# A nanobody against an Imm33 domain protein

A phenylalanine lies on a strand of the target, an immunity protein Imm33 domain-containing protein from Pseudomonadota. It offers a binder two kinds of chemistry: an aromatic ring to lean against and a backbone that can make hydrogen bonds. The binder here is a nanobody (VHH) of 117 residues. All structures and binding outcomes below are computed predictions, not laboratory measurements.

Target sequence: MLNPKIFSLPEEELPVKDVPQGYAIVSDQVAKEGMPIRFLYREEPDAAFPPDSGWRMFSGFEDDDYADNADNFHFYSLQRMANYQPAIAKLLHSPTGSVFEQDLHQPDFVAVSDWEIPQE

Starting nanobody: EVQLVESGGGLVQTGGSLRLSCTASGSISDFKGIGWYRQVPGTQYELVAGIIDEIDIIYEDSVKGRFTISRDNAKNTLYLQMNSLKPEDTGMYYCAGYSLSRRRLSWGQGTQVTVSS

The predicted pose of the binder on its target:
Amino acid sequence: MLNPKIFSLPEEELPVKDVPQGYAIVSDQVAKEGMPIRFLYREEPDAAFPPDSGWRMFSGFEDDDYADNADNFHFYSLQRMANYQPAIAKLLHSPTGSVFEQDLHQPDFVAVSDWEIPQE
Amino acid sequence: EVQLVESGGGLVQTGGSLRLSCTASGSISDFKGIGWYRQVPGTQYELVAGIIDEIDIIYEDSVKGRFTISRDNAKNTLYLQMNSLKPEDTGMYYCAGYSLSRRRLSWGQGTQVTVSS
Repeated sequence: MLNPKIFSLPEEELPVKDVPQGYAIVSDQVAKEGMPIRFLYREEPDAAFPPDSGWRMFSGFEDDDYADNADNFHFYSLQRMANYQPAIAKLLHSPTGSVFEQDLHQPDFVAVSDWEIPQE
Repeated sequence: EVQLVESGGGLVQTGGSLRLSCTASGSISDFKGIGWYRQVPGTQYELVAGIIDEIDIIYEDSVKGRFTISRDNAKNTLYLQMNSLKPEDTGMYYCAGYSLSRRRLSWGQGTQVTVSS
């Protein structure tokens, strides 16, 4: 179950606590339009932005033009995202290089091995 | 490219206060993160305080409760109120903004803060 109210709450008030520290880059389709996270991967954190966890989170409906526009993406704490969609909480402990997707009709995430994380 | 200019540094005694300002040549809302860094003597920049996407404020543990970051979007200005200053707060303080599209920081020139015993 999604809980979009968590984007307006102080982080201290968020109920799910067992989450790694750091921030994810999140598609506005998820965080502003309220779509579920259906695709997420962890790349090497950007050393220029120390709070970066390396996690990138998507609805799965972003086309290439959308995904190439940085204005469509914002940083949110991993704690907020795990409170938004608890199903990802266990996944957030995964190492750099991890890639997960969720079927539209099933709650479970599966590891993806045939997708290459974009290089800078 | 947005330019950042810091002001408000100086010499202050232990327990004193300073207020740093950082004025941007463009909108500071275009940065996904904007904040204050300080240079550890000799080598390292540390994030002291930051505002992430206008939602979250983060502080280094050693400054929590003493420093307050704030912004005024109408003036394109970022502030750092520094209270209860200690000699270990001495350093060069930089305003920096993170550009997600460029994956890098835009830096100001810095302002010196010196806290004497």

Numbering is sequential along each chain and follows no antibody scheme. The phenylalanine is target F75, and all three binding loops reach it: CDR1 through K32, CDR2 through I52 and D53, and CDR3 through Y98. Each candidate carries substitutions in the nanobody and is compared with the baseline, the best design so far.

## 1. Y98V

The Y98V candidate's predicted grip on the target is far looser than before. In CDR3, the tyrosine donates a hydrogen bond to target D46 and rests against D46, A48, F49 and F75. With valine, no reliable bound arrangement emerges. A short, branched side chain probably cannot replace either the ring's reach or its hydroxyl. The starting design remains the baseline.

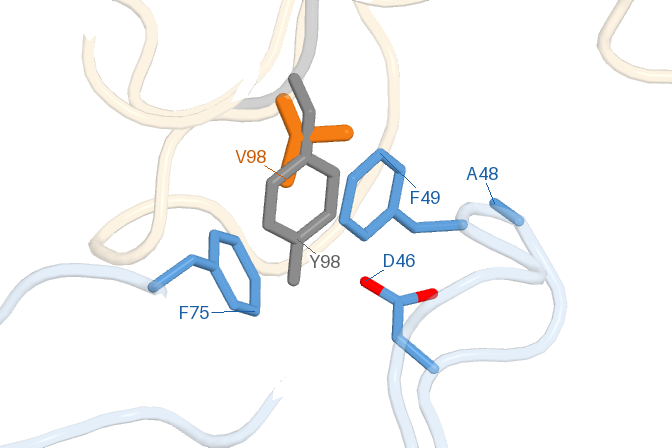
Y98V, with the old side chain in gray, the new one in orange, and target D46, A48, F49 and F75 in blue. Here and below, any dashes link polar atoms that lie close in one sampled model; only those that persist from model to model count as bonds in the text.

## 2. G33T and Y98T

Set against the baseline, the candidate with G33T and Y98T is predicted to bind far more weakly. G33 in CDR1 only grazes target F49, and threonine adds bulk where there was no side chain. At position 98, threonine retains a hydroxyl but gives up the ring. The complex cannot be modelled with confidence, and this pair alone does not show which substitution is responsible.

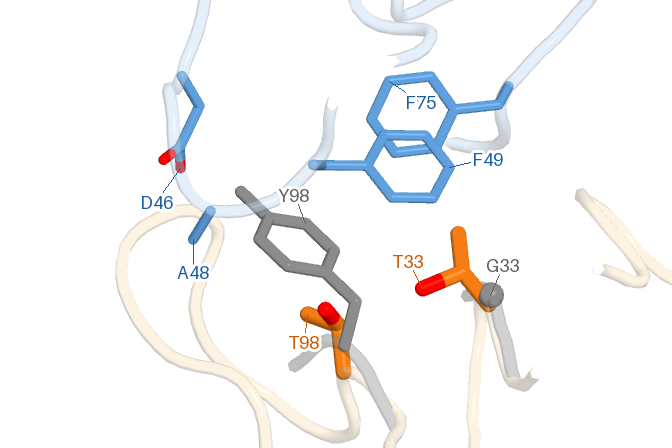
G33T and Y98T, laid onto the earlier design's pose, with target D46, A48, F49 and F75.

## 3. K32I and D56E

With K32I and D56E, computed affinity comes out far behind the baseline. K32 in CDR1 donates hydrogen bonds to the target backbone at A70 and F73, which an isoleucine side chain cannot do. D56 in CDR2 forms a hydrogen bond with target Y23 and a salt bridge with R80, while lying near the like charge of E11. Glutamate extends that negative charge by one carbon. The candidate has no dependable pose, and either change could be at fault.

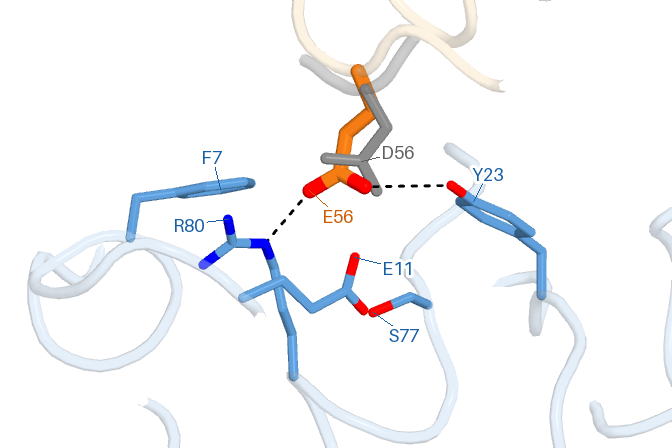
D56E among target F7, E11, Y23, S77 and R80.

## 4. D56L

For D56L, the predicted binding outlook is strongly negative. Leucine removes the potential repulsion from target E11, but it can neither accept a hydrogen bond from Y23 nor pair with R80. The nanobody's placement becomes uncertain, which suggests that the aspartate's polar interactions are worth more than relief from a nearby like charge.

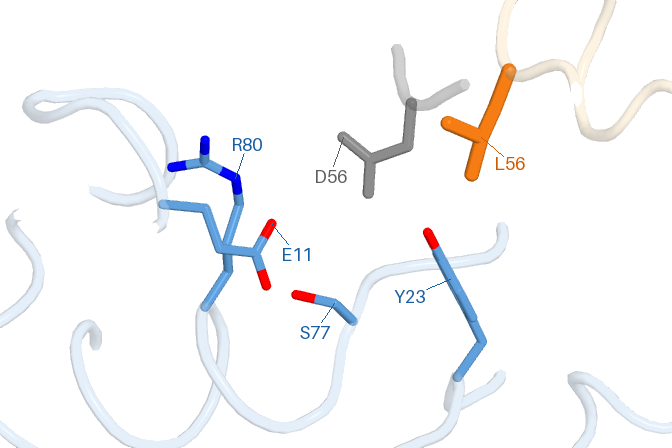
D56L beside target E11, Y23, S77 and R80.

## 5. I58W and L100Y

Modelled binding strength with I58W and L100Y seems far lower than for the baseline. I58 in CDR2 touches target P51, while L100 in CDR3 lies against target I25 and A70. Both aliphatic side chains become larger aromatics, and no convincing complex results. Crowding is a plausible cause, though it cannot be assigned to either site.

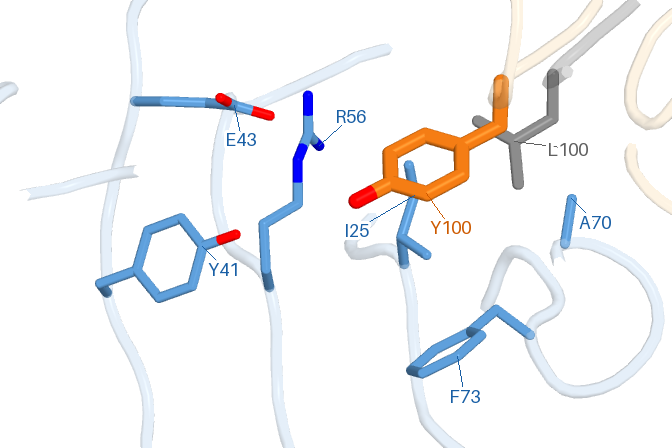
L100Y with target I25, Y41, E43, R56, A70 and F73.

## 6. Y98T

According to the prediction, Y98T alone probably lowers affinity sharply. Again there is no trustworthy pose, so this substitution suffices for a large loss without the G33T that accompanied it in candidate 2. Threonine and valine are similar in shape and fare alike despite their different polarity. The likely need is for a side chain long enough to cover target F49 and F75 and reach D46.

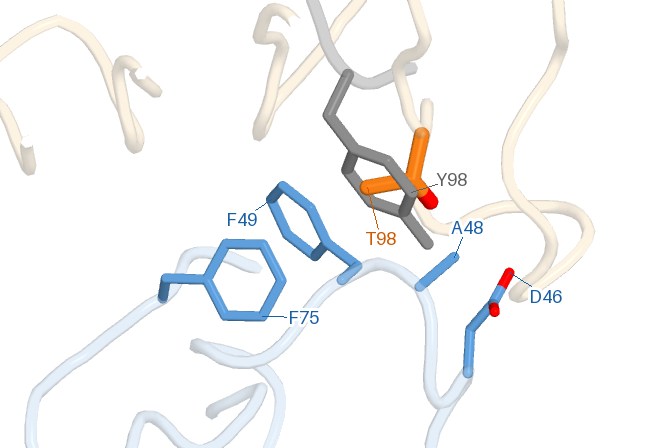
Y98T facing target D46, A48, F49 and F75.

## 7. K32R and D53E

With K32R and D53E, the nanobody's modelled grip is tighter than before. R32 preserves the lysine's hydrogen bonds to the target backbone at A70 and F73, stays against F75 and adds contact with H74. In CDR2, E53 preserves the aspartate's contact with target H74 and its bond to the F75 backbone, and now packs against F75 too. Nearby, binder L100 gains target F73 and F75, while binder I52 leaves F75.

Each substitution keeps its charge and adds length, which may let it cover more of the strand without sacrificing hydrogen bonds. Their separate contributions are unknown, and both pass into the new baseline.

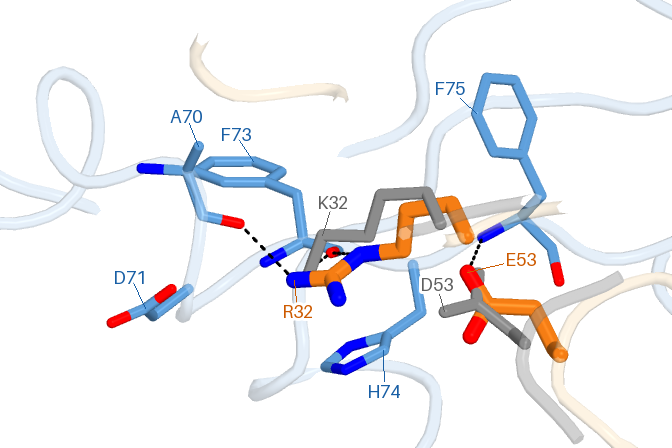
K32R and D53E along target A70, D71, F73, H74 and F75.

## 8. I58P

Compared with this baseline, I58P is far inferior in predicted binding. Isoleucine meets the ring of target P51, whereas proline makes no lasting contact with the target. Proline also restricts the backbone and lacks an amide hydrogen, so the penalty may reflect strain in CDR2 as well as lost nonpolar contact. I58 stays.

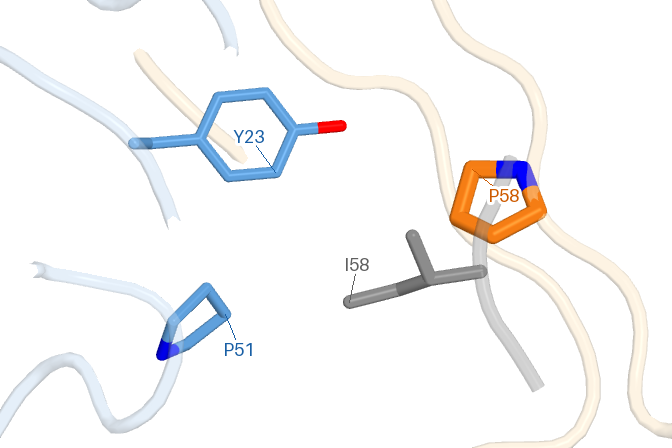
I58P near target Y23 and P51.

## 9. G33N and L105F

The expected affinity of the candidate with G33N and L105F falls far behind the baseline. Binder G33 lies just within reach of target F49, and L105 in CDR3 rests on target A48. Both replacements add volume beside the same target loop, and no bound position is predicted with assurance. Space may be limited there, or CDR1 may need glycine's flexibility.

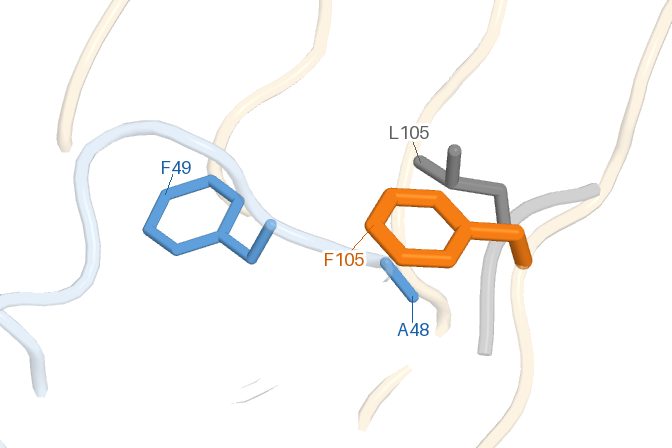
L105F, laid onto the earlier design's pose, beside target A48 and F49.

## 10. I52V and E53F

The computed outlook for binding with I52V and E53F is strongly unfavorable. Shortening binder I52 preserves contact with target Y23 and F49 but gives up P51. F53 touches target L2, F7, H74 and Y76, yet loses the glutamate's packing and backbone hydrogen bond at F75. Binder L100 also loses F75.

Binder I55 gains target L2 and F7, and binder I58 gains Y23. Evidently these new contacts do not compensate, perhaps because the hold on F75 matters more, although the shorter valine could also be responsible.

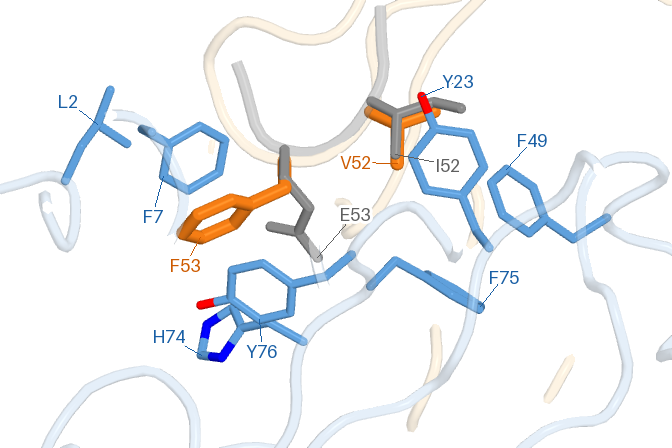
I52V and E53F with target L2, F7, Y23, F49, H74, F75 and Y76.

## 11. R32H and D56Y

With R32H and D56Y, predicted binding strength appears lower than the baseline's. Histidine still touches target H74 and F75 but makes neither backbone bond to A70 and F73. Y56 trades the hydrogen bond to target Y23 and the salt bridge with R80 for packing against Y23, Y76 and S77 and a bond to the S77 backbone.

Among the surrounding shifts, binder I52 regains target F75, while binder Y37 and L100 lose P50 and A70, respectively. The surrendered polar bonds may explain the decline, but neither substitution is isolated. Neither is retained.

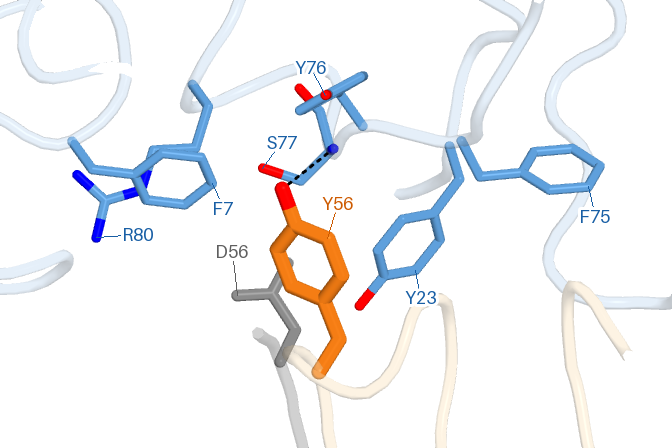
D56Y among target F7, Y23, F75, Y76, S77 and R80.

## 12. S29N

In the model, S29N probably leaves affinity about the same. Neither serine nor asparagine at this CDR1 position holds a steady contact with the target, so exchanging one small polar group for another presumably changes little. The baseline keeps S29.

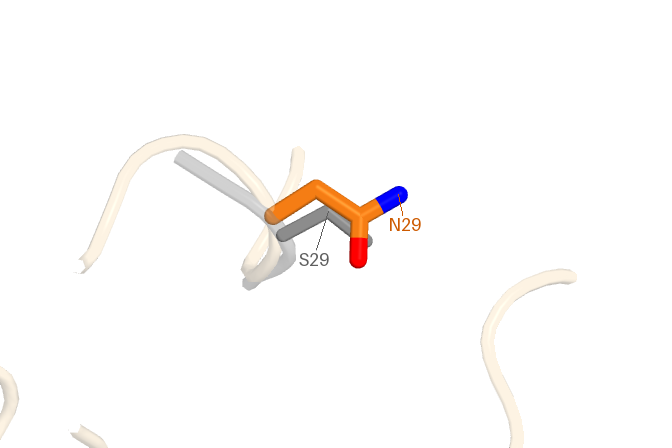
S29N, with no target residue close enough to be drawn.

## 13. I55R

The I55R candidate is predicted to hold the target more tightly than the baseline does. In the baseline, this CDR2 isoleucine only brushes target F7, Y76 and R80. Arginine settles against L2, F7 and Y76 and forms a hydrogen bond with the F75 backbone. Its long stem and polar tip plausibly suit a patch where nonpolar side chains border accessible backbone.

Meanwhile, binder D56 loses both its salt bridge with target R80 and its unfavorable proximity to E11, so that bridge appears dispensable here. I55R joins K32R and D53E in the baseline.

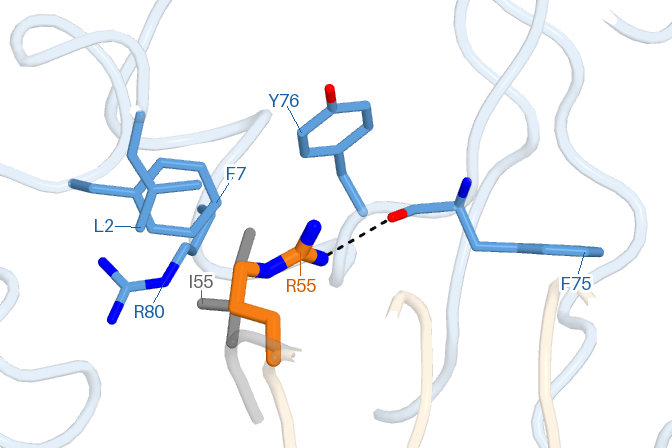
I55R with target L2, F7, F75, Y76 and R80.

## 14. I52M

When I52M is set against the baseline, its computed binding is far inferior. Methionine retains contact with target Y23, F49 and P51 and adds F75, but its neighbors shift. Binder E53 stops packing against F75, and binder R55 loses both Y76 and its bond to the F75 backbone. Binder D56 returns to target R80 and E11, and binder I58 picks up Y23.

The longer side chain seems to gain its contact at the expense of the rest of CDR2. I52 stays.

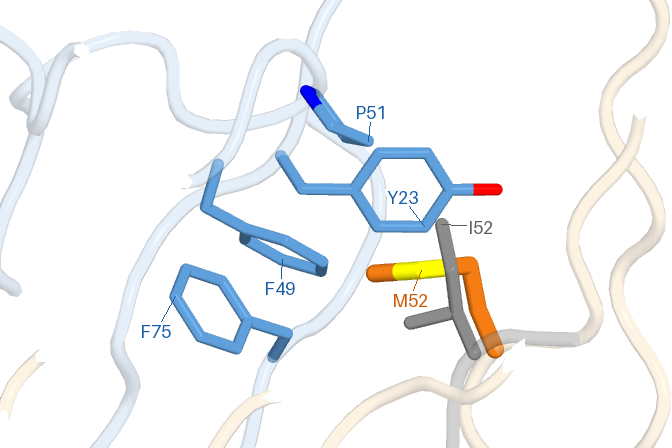
I52M against target Y23, F49, P51 and F75.

## 15. R103K

The predicted affinity of R103K comes out about even with the baseline. In CDR3, R103 forms salt bridges with target E43 and E120 but also sits near the positive charge of target R56. Lysine merely touches E120. Lost attraction and relieved repulsion may offset each other, or these bridges may contribute little. The baseline is unchanged.

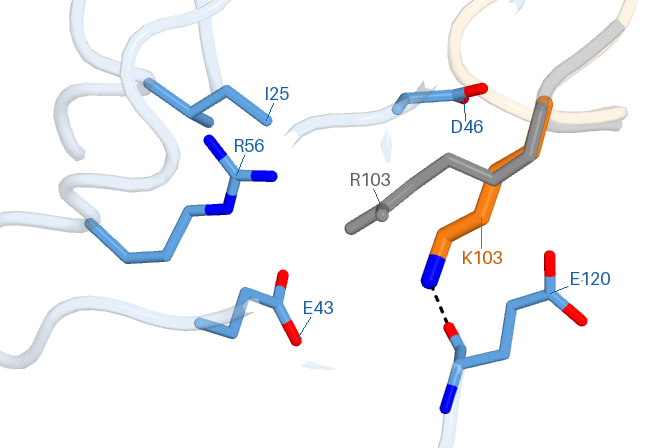
R103K near target I25, E43, D46, R56 and E120.

## 16. R32Y and Y98L

For R32Y with Y98L, the modelled binding outlook is much worse than the baseline's. Tyrosine at 32 replaces the flexible donor that reaches the target backbone at A70 and F73. Leucine at 98 offers no hydroxyl to target D46 and no aromatic face to F49 and F75. No reliable pose is found. This agrees with the earlier replacements of Y98, though both changes may contribute.

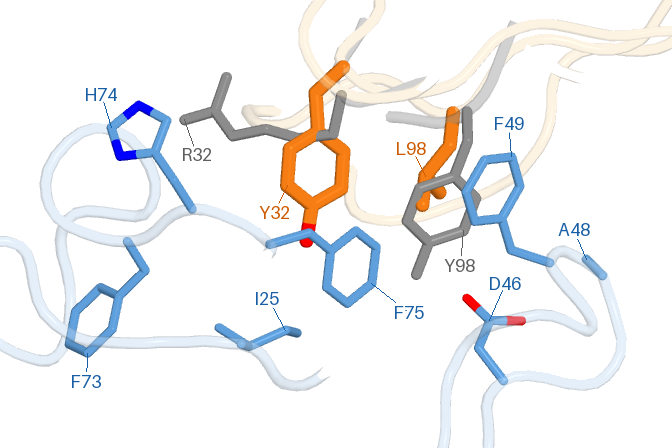
R32Y and Y98L with target I25, D46, A48, F49, F73, H74 and F75.

## 17. R32Y and L105W

Expected binding strength with R32Y and L105W seems far below the baseline's. Binder Y98 is intact this time, yet the bound arrangement is again uncertain. Tyrosine may fail to reproduce the arginine's backbone bonds, and tryptophan may be too large beside target A48. Neither is tested alone, so both explanations remain open.

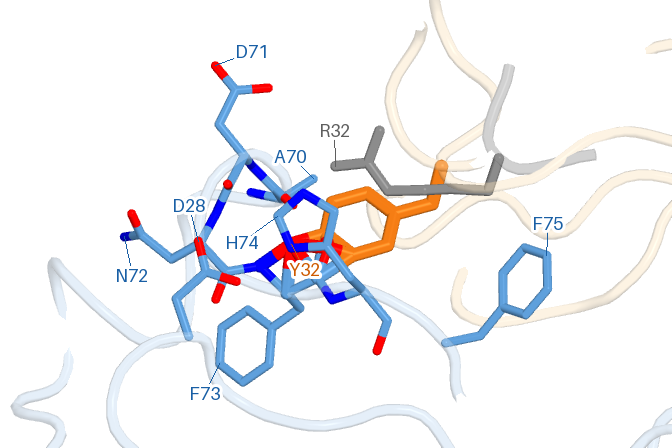
R32Y beside target D28, A70, D71, N72, F73, H74 and F75.

## 18. R55Y

By the model's estimate, R55Y probably lowers affinity. Like arginine, tyrosine lies against target L2, F7 and Y76 and bonds to the F75 backbone, so its own contacts do not explain the decline. Binder D56 does return to the vicinity of target E11, and removing a positive charge next to these acids may be unfavorable. R55 stays.

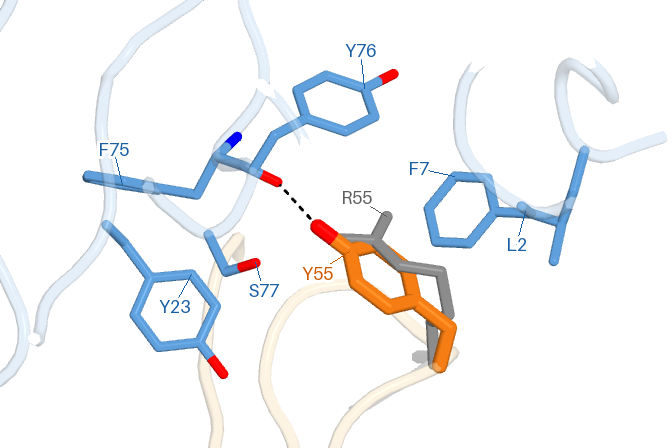
R55Y among target L2, F7, Y23, F75, Y76 and S77.

## The resulting design

The best design overall is candidate 13, which carries K32R, D53E and I55R. Its interface is modelled with confidence, and its predicted binding is far better than that of the starting nanobody.

Final sequence: EVQLVESGGGLVQTGGSLRLSCTASGSISDFRGIGWYRQVPGTQYELVAGIIEERDIIYEDSVKGRFTISRDNAKNTLYLQMNSLKPEDTGMYYCAGYSLSRRRLSWGQGTQVTVSS

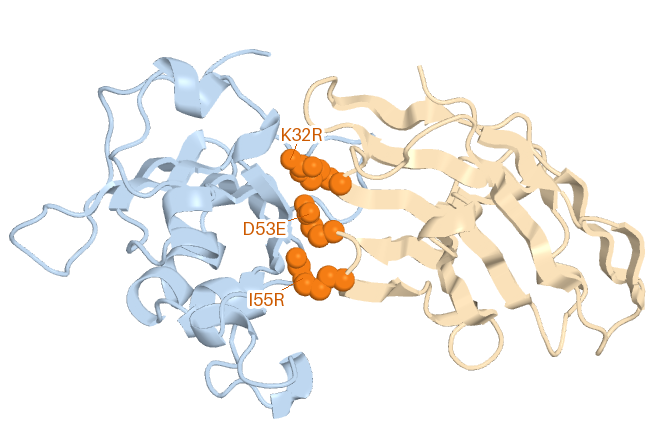
The whole final complex, with the target in pale blue, the binder in pale orange, and the K32R, D53E and I55R side chains as orange spheres.

## What this target wants from a binder

The predictions favor long polar side chains that bond to the target backbone around F75 while packing against nearby side chains. Binder R32 reaches the backbone at A70 and F73, and binder E53 and R55 reach it at F75. The evidence for R32 and E53 is joint, whereas R55 helps as a single substitution.

Around these, the predictions favor keeping tyrosine at binder position 98 for target D46, F49 and F75, isoleucine at 52 and 58 near target P51, and aspartate at 56 for target Y23. Binder positions 29 and 103 tolerate the conservative exchanges tried.

They disfavor small side chains at 98, leucine at 56, proline at 58, methionine at 52 and, less strongly, tyrosine in place of arginine at 55. Added bulk at 33, isoleucine at 32, glutamate at 56 and aromatic rings at 32, 53, 56, 58, 100 or 105 are also suspect, though seen only in paired substitutions. Extra contact brings no predicted benefit in the candidates that give up a hydrogen bond to the backbone of the F75 strand.